Researcher: The target is a DUF866 domain-containing protein from Trypanosoma: MPLYRLSVSAETEGVVCIRPMRPRNWGLKVTCDACREFSPNFVYVDESEECDSGGGGTRNAAFKCASCKTLITAHIDPESYGTYRPEEDNGKGDGNSILIIEVRGATPTELEIDDKWVVEAEGATFEAADLSTDWMEYDEKSGNAVSVSQFTVEFSRLKKSK

The starting minibinder is: MSEKEEILLEHYQHEYRRTKKEKRHGKRGIKVLEIIIEIKKEDVENTSNEGEKKEYEKKRRLAKRFLERFQIQYATSIEMLPVYQEKIDALQ

Here is the predicted structure of the unmutated complex.
Amino acid sequence: MPLYRLSVSAETEGVVCIRPMRPRNWGLKVTCDACREFSPNFVYVDESEECDSGGGGTRNAAFKCASCKTLITAHIDPESYGTYRPEEDNGKGDGNSILIIEVRGATPTELEIDDKWVVEAEGATFEAADLSTDWMEYDEKSGNAVSVSQFTVEFSRLKKSK
Amino acid sequence: MSEKEEILLEHYQHEYRRTKKEKRHGKRGIKVLEIIIEIKKEDVENTSNEGEKKEYEKKRRLAKRFLERFQIQYATSIEMLPVYQEKIDALQ
């Protein structure tokens, strides 16, 4: 199974953790494994969707490569959602993992950074945080700013054991 | 409409929506940071502890740098929205 881990990094101030909202769409750009063309626009994967795309199971998304029409499918592991803790997870591998997704027929290369993030501070929780640009809020209980900048998500292929 | 034109239209529509969100968040960022800057000014004035005073001054300077970044983001978003709208209109 071609599994990919999404890993987070950011520069933060006053942040306890960052985690994805659920439910949400995951916007991906991919490179087709068959013809090596990149997807021109984002495609969206929703963990609540069920597609019967000819396999022995349900997929969250199914679409065809715009160039060669090869079938591409994606499926989110609903138990793989993680929480990024910048002060605890800084420089550590698995601690910054927020999702594992199976993608067949293509290699994911980019995640759309949107407003479907939860940022938790010591005294407040900020839902629907848009992390696609610098983000700043005031935590009234702590008397301090809460900020996230340079929010980045990277993909890594997980190795399959025999 | 050709397949290439459909792809470009989808791209510019996506960029337009992203830019509208950036404008909204830039405006909010400005409001939040103006509040933080004033709060830290009062914190500096209300402490006699030199260590605390230096920490509050550092936080205030950081907030001023973020304010400039949000002001640029907001202004850029305002400038770019009609650019993307024009591209969209040309393809419809």

Modeller: Every structure and outcome here is predicted, and none is measured.

Researcher: The first step is K40Y. Binder Lys40 hydrogen-bonds to the target's Asn144 and Gly143 backbone. What happens?

Modeller: Predicted affinity increases greatly, and this variant becomes the template for further substitutions. Tyr40 bonds to the backbone of target Ala145, and binder Phe66 gains contact with target Ser149. The rigid ring may suit this strand better than a flexible lysine.

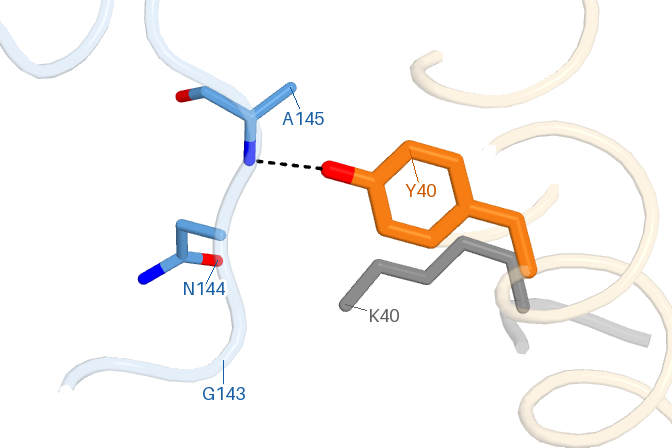
K40Y, with the old side chain gray, the new one orange, and target Gly143, Asn144 and Ala145 blue. Each close-up shows one of several predicted models, with close polar atoms joined by dashes; the text follows the consensus of the predictions, so the two can differ.

Researcher: And I39T? Binder Ile39 rests against target Tyr138.

Modeller: Predicted affinity decreases. Thr39 still touches that ring, but a smaller, polar side chain probably covers it less well.

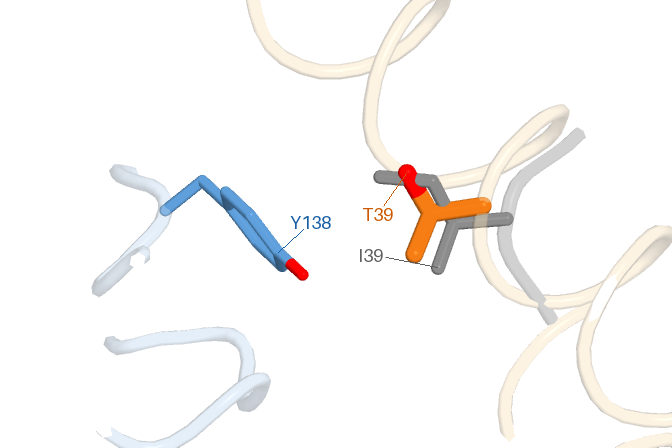
I39T beside target Tyr138.

Researcher: What about K21N+F66T? Binder Lys21 grazes target Asp115 and Asp130, while Phe66, on the binder's second helix, covers target Asp134, Met136, Ser147 and Ser149.

Modeller: There is a large decrease in predicted affinity, and the binder cannot be placed reliably. Losing the broad aromatic contact is a plausible cause, though the substitutions are not separated.

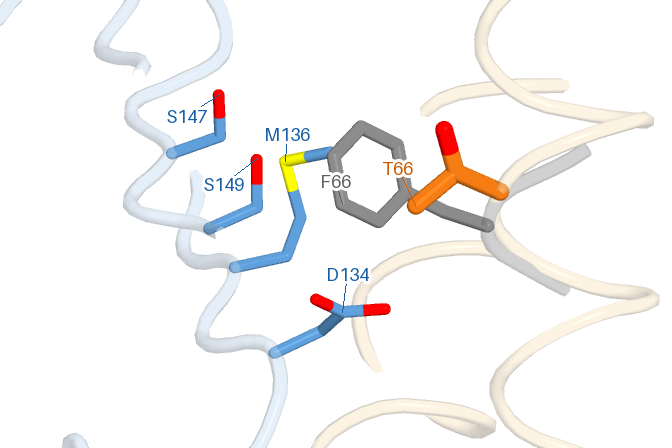
F66T overlaid on the template's pose, with target Asp134, Met136, Ser147 and Ser149.

Researcher: E10D shortens binder Glu10, which lies against target Asn41. How does it fare?

Modeller: It decreases predicted affinity. Asp10 hydrogen-bonds to that asparagine, but binder Ile36 and Phe66 lose contacts along the target strand from Ala145 to Ser149. The shorter reach may shift the binder.

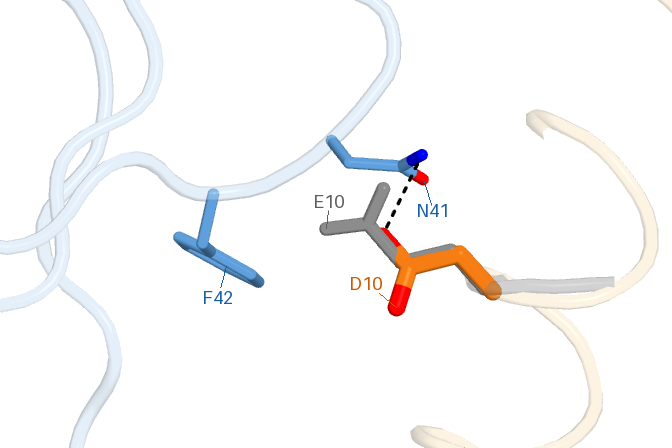
E10D near target Asn41 and Phe42.

Researcher: In V32L+Y40R, binder Val32 starts against target Met136 and Glu137, and Tyr40 has its bond to target Ala145. The result?

Modeller: Predicted affinity decreases sharply, with no dependable binding arrangement. Removing the favorable tyrosine may be responsible, but crowding by leucine could contribute.

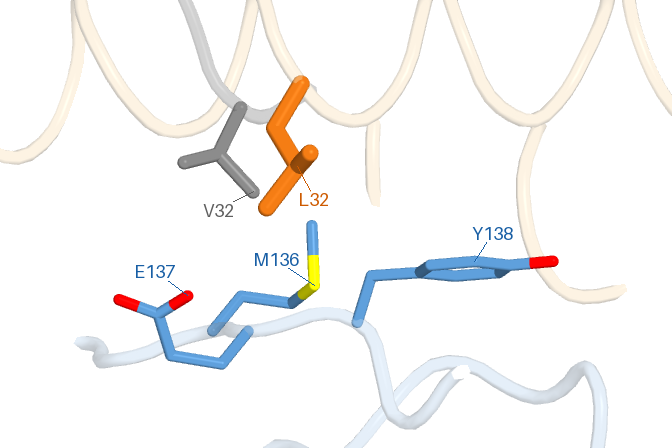
V32L with target Met136, Glu137 and Tyr138.

Researcher: What does E22H do? Binder Glu22 touches target Thr133.

Modeller: Predicted affinity increases, so E22H joins the template. His22 keeps that contact and hydrogen-bonds to target Ser132, while binder His25 also settles against Thr133. Removing a negative charge near target Asp130 may help too.

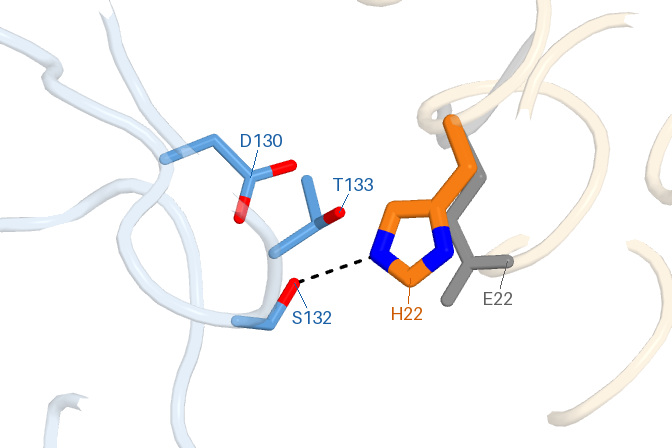
E22H with target Asp130, Ser132 and Thr133.

Researcher: And E3D+F66I? Binder Glu3 forms a salt bridge with target Lys69, and Phe66 covers the patch around target Met136.

Modeller: The pair greatly decreases predicted affinity. Asp3 has no stable partner, and Ile66 retains target Met136 and Ser147 but misses Asp134 and Ser149. Both replacements may be too short.

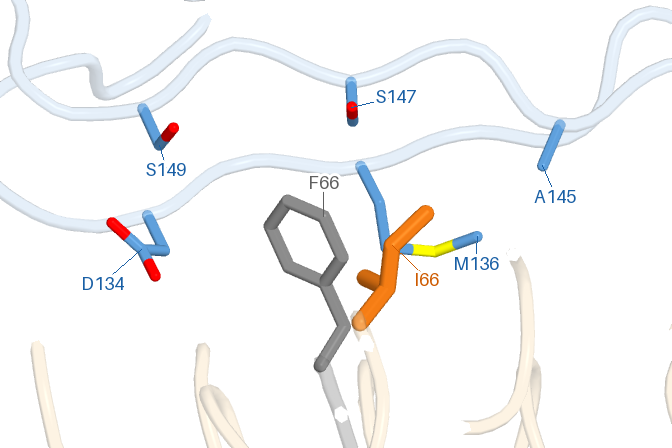
F66I facing target Asp134, Met136, Ser147 and Ser149.

Researcher: Binder Lys59 hydrogen-bonds to target Asn144. What follows from K59R?

Modeller: A large decrease in predicted affinity. Arg59 keeps the bond, although binder Tyr40 no longer packs against target Ala145. These small changes do not explain the size of the loss.

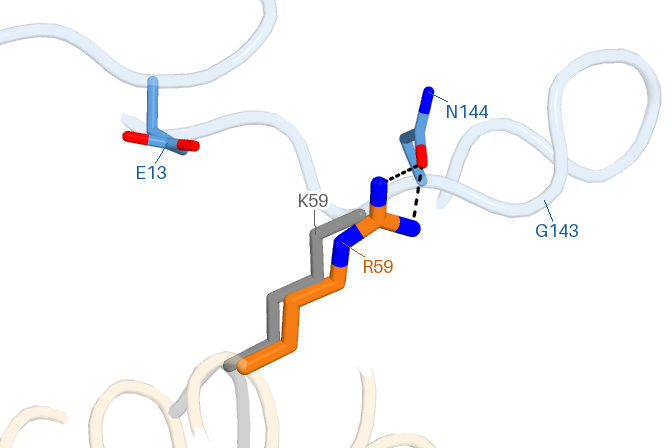
K59R near target Glu13, Gly143 and Asn144.

Researcher: How about K59Q, replacing the same partner of target Asn144?

Modeller: Again, predicted affinity decreases steeply. Gln59 makes no lasting contact, and binder Ile36 and Tyr40 lose packing. Taken together, the two steps suggest that lysine's particular reach and charged tip matter.

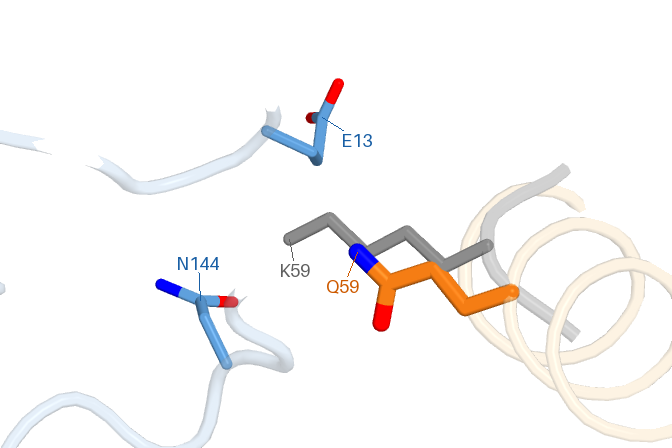
K59Q near target Glu13 and Asn144.

Researcher: And H11T? Binder His11 leans on target Pro40 and shares a backbone hydrogen bond with target Asn41.

Modeller: Predicted affinity decreases. Thr11 bonds to the asparagine but loses the proline, suggesting that the histidine ring supplies useful packing on this loop.

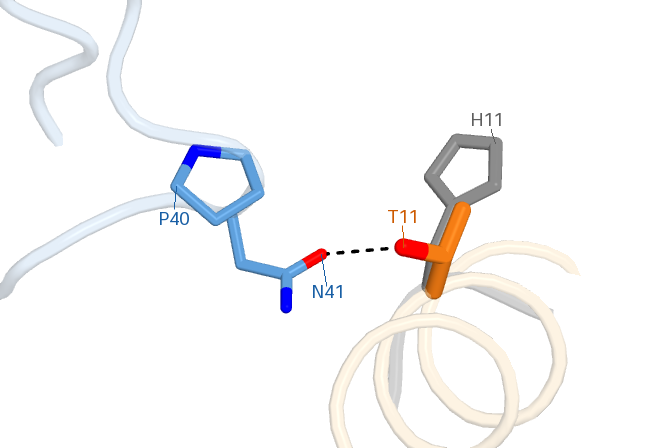
H11T beside target Pro40 and Asn41.

Researcher: E3I+H22Y changes binder Glu3, paired with target Lys69, and binder His22, which meets target Ser132 and Thr133. What is the effect?

Modeller: Predicted affinity decreases substantially. Tyr22 touches both loop residues and bonds to the serine's backbone, but Ile3 finds no steady partner, and binder His11 loses its bond to target Asn41. The missing salt bridge may loosen this end of the helix, though tyrosine could share the blame.

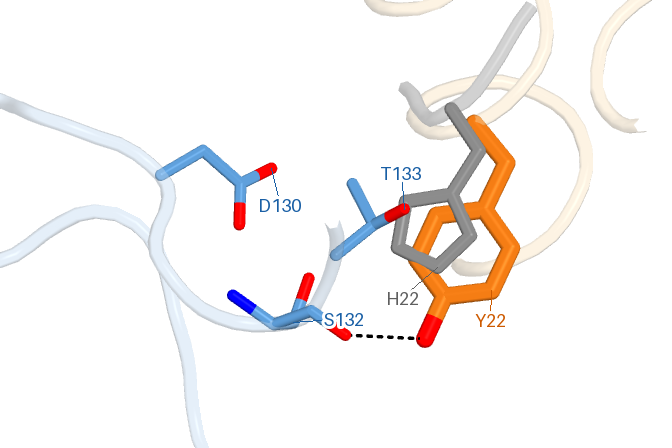
H22Y with target Asp130, Ser132 and Thr133.

Researcher: What about E57K? Binder Glu57 has no persistent target contact.

Modeller: Predicted affinity is essentially unchanged, so the template stays. Lys57 also makes no steady contact, which probably explains why reversing the charge matters little.

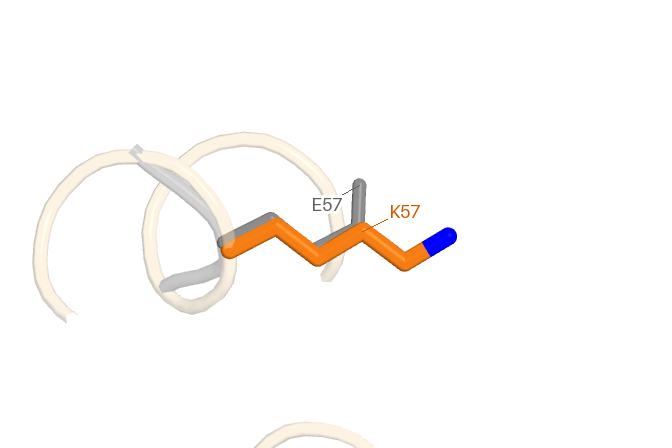
E57K, with no target residue close enough to draw.

Researcher: And H11N+F66W? Binder His11 meets target Pro40 and Asn41, while Phe66 spans target Asp134, Met136, Ser147 and Ser149.

Modeller: This step strongly decreases predicted affinity. Asn11 hydrogen-bonds to both loop residues but gives up the proline packing, Trp66 loses target Ser149, and binder Glu3 loses its salt bridge. Poorer loop packing, an oversized ring, or both could be responsible.

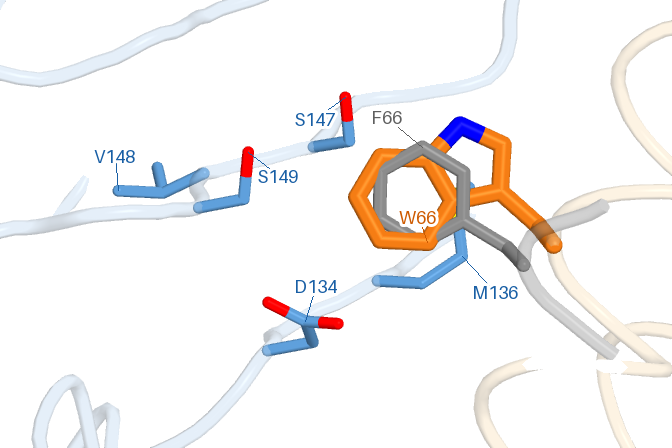
F66W facing target Asp134, Met136, Ser147, Val148 and Ser149.

Researcher: In L33T+I35Y, binder Leu33 starts against target Met136, while binder Ile35 has no regular partner. How does that go?

Modeller: Predicted affinity increases, and both substitutions enter the template. Thr33 keeps the methionine contact, while Tyr35 lies against target Tyr138 and hydrogen-bonds to target Glu140. The tyrosine plausibly widens the interface, but the gain belongs to the pair.

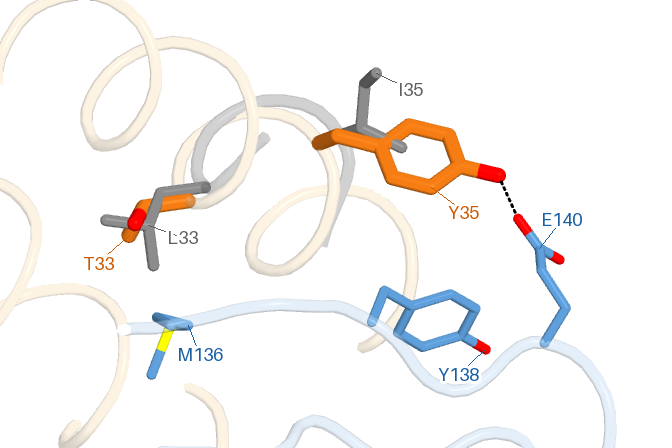
L33T+I35Y with target Met136, Tyr138 and Glu140.

Researcher: What of G26A+Y35R? Binder Gly26 lacks a stable contact, and Tyr35 engages target Tyr138 and Glu140.

Modeller: Predicted affinity holds about level, and the template is retained. Ala26 remains unengaged, while Arg35 forms a salt bridge with target Glu140, perhaps offsetting the lost ring packing.

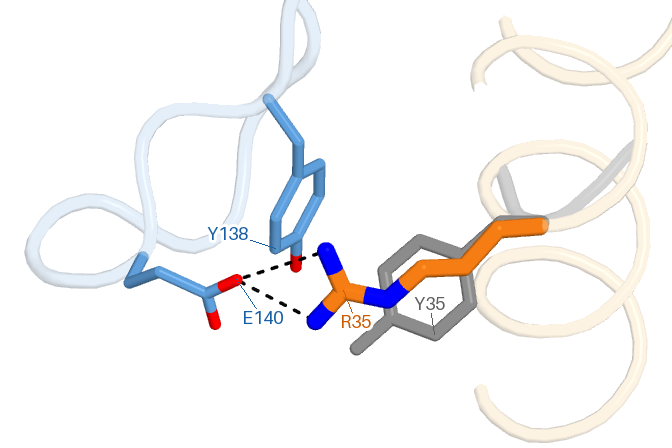
Y35R beside target Tyr138 and Glu140.

Researcher: And R60Y? Binder Arg60 makes no sustained contact with the target.

Modeller: There is little change in predicted affinity, so it is not carried forward. Tyr60 finds no partner either, suggesting that this position lies outside the interface.

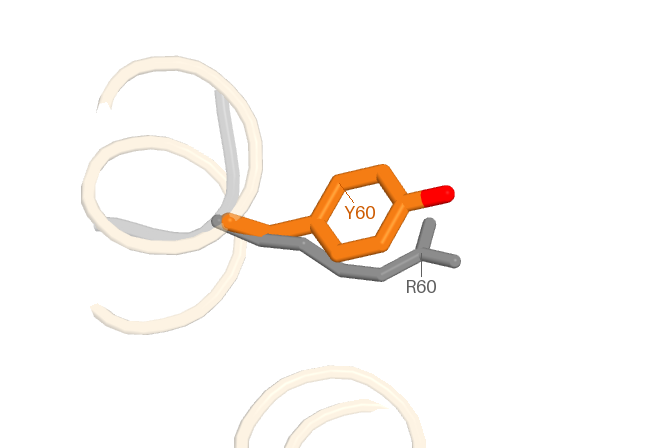
R60Y, with no target residue near enough to show.

Researcher: Binder His14 sits against target Phe42 and hydrogen-bonds to target Glu112. What does H14R do?

Modeller: It leaves predicted affinity about the same, and the template keeps histidine. Arg14 preserves the phenylalanine contact without the hydrogen bond, so that bond may contribute little.

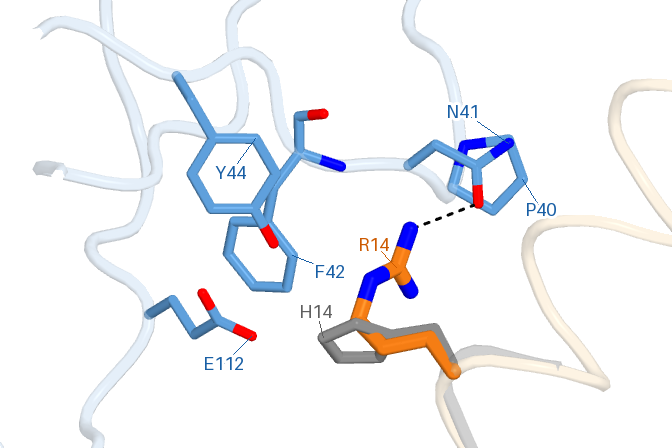
H14R with target Pro40, Asn41, Phe42, Tyr44 and Glu112.

Researcher: Which design is best overall?

Modeller: The template carrying K40Y+E22H+L33T+I35Y, with a confidently modelled interface and predicted affinity far above the start. Its sequence is: MSEKEEILLEHYQHEYRRTKKHKRHGKRGIKVTEYIIEIYKEDVENTSNEGEKKEYEKKRRLAKRFLERFQIQYATSIEMLPVYQEKIDALQ

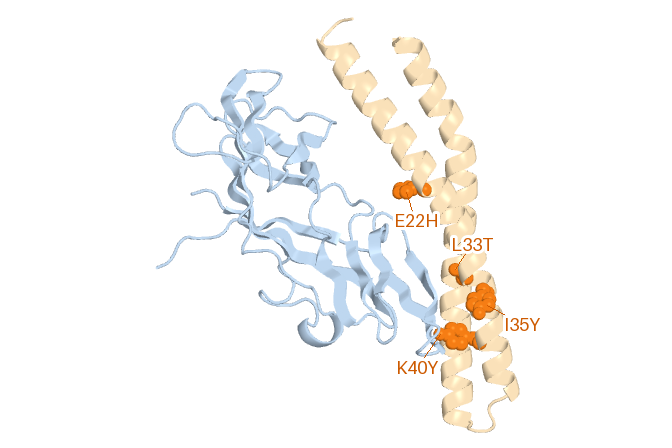
The final complex, with the target pale blue, the binder pale orange and the substituted side chains as orange spheres.

Researcher: What does this target want from a binder?

Modeller: The predictions favor hydrophobic and aromatic cover over the target's strands around Met136, Tyr138 and Ala145. Binder Ile36, Ile39, Phe66 and Phe70 supply it, and Tyr40 adds a hydrogen bond to the target's backbone. At binder position 35, either tyrosine or arginine can reach target Glu140.

Around that core, they favor binder His22 at target Ser132 and Thr133, binder Lys59 at target Asn144, and binder Glu10 and His11 at the target loop containing Pro40 and Asn41. Binder positions 14, 57 and 60 tolerate the substitutions tried.

They argue against threonine at binder positions 11 or 39, aspartate at 10, and arginine or glutamine at 59. Binder Phe66 and the salt bridge from Glu3 to target Lys69 also look worth keeping, although that evidence comes only from paired substitutions.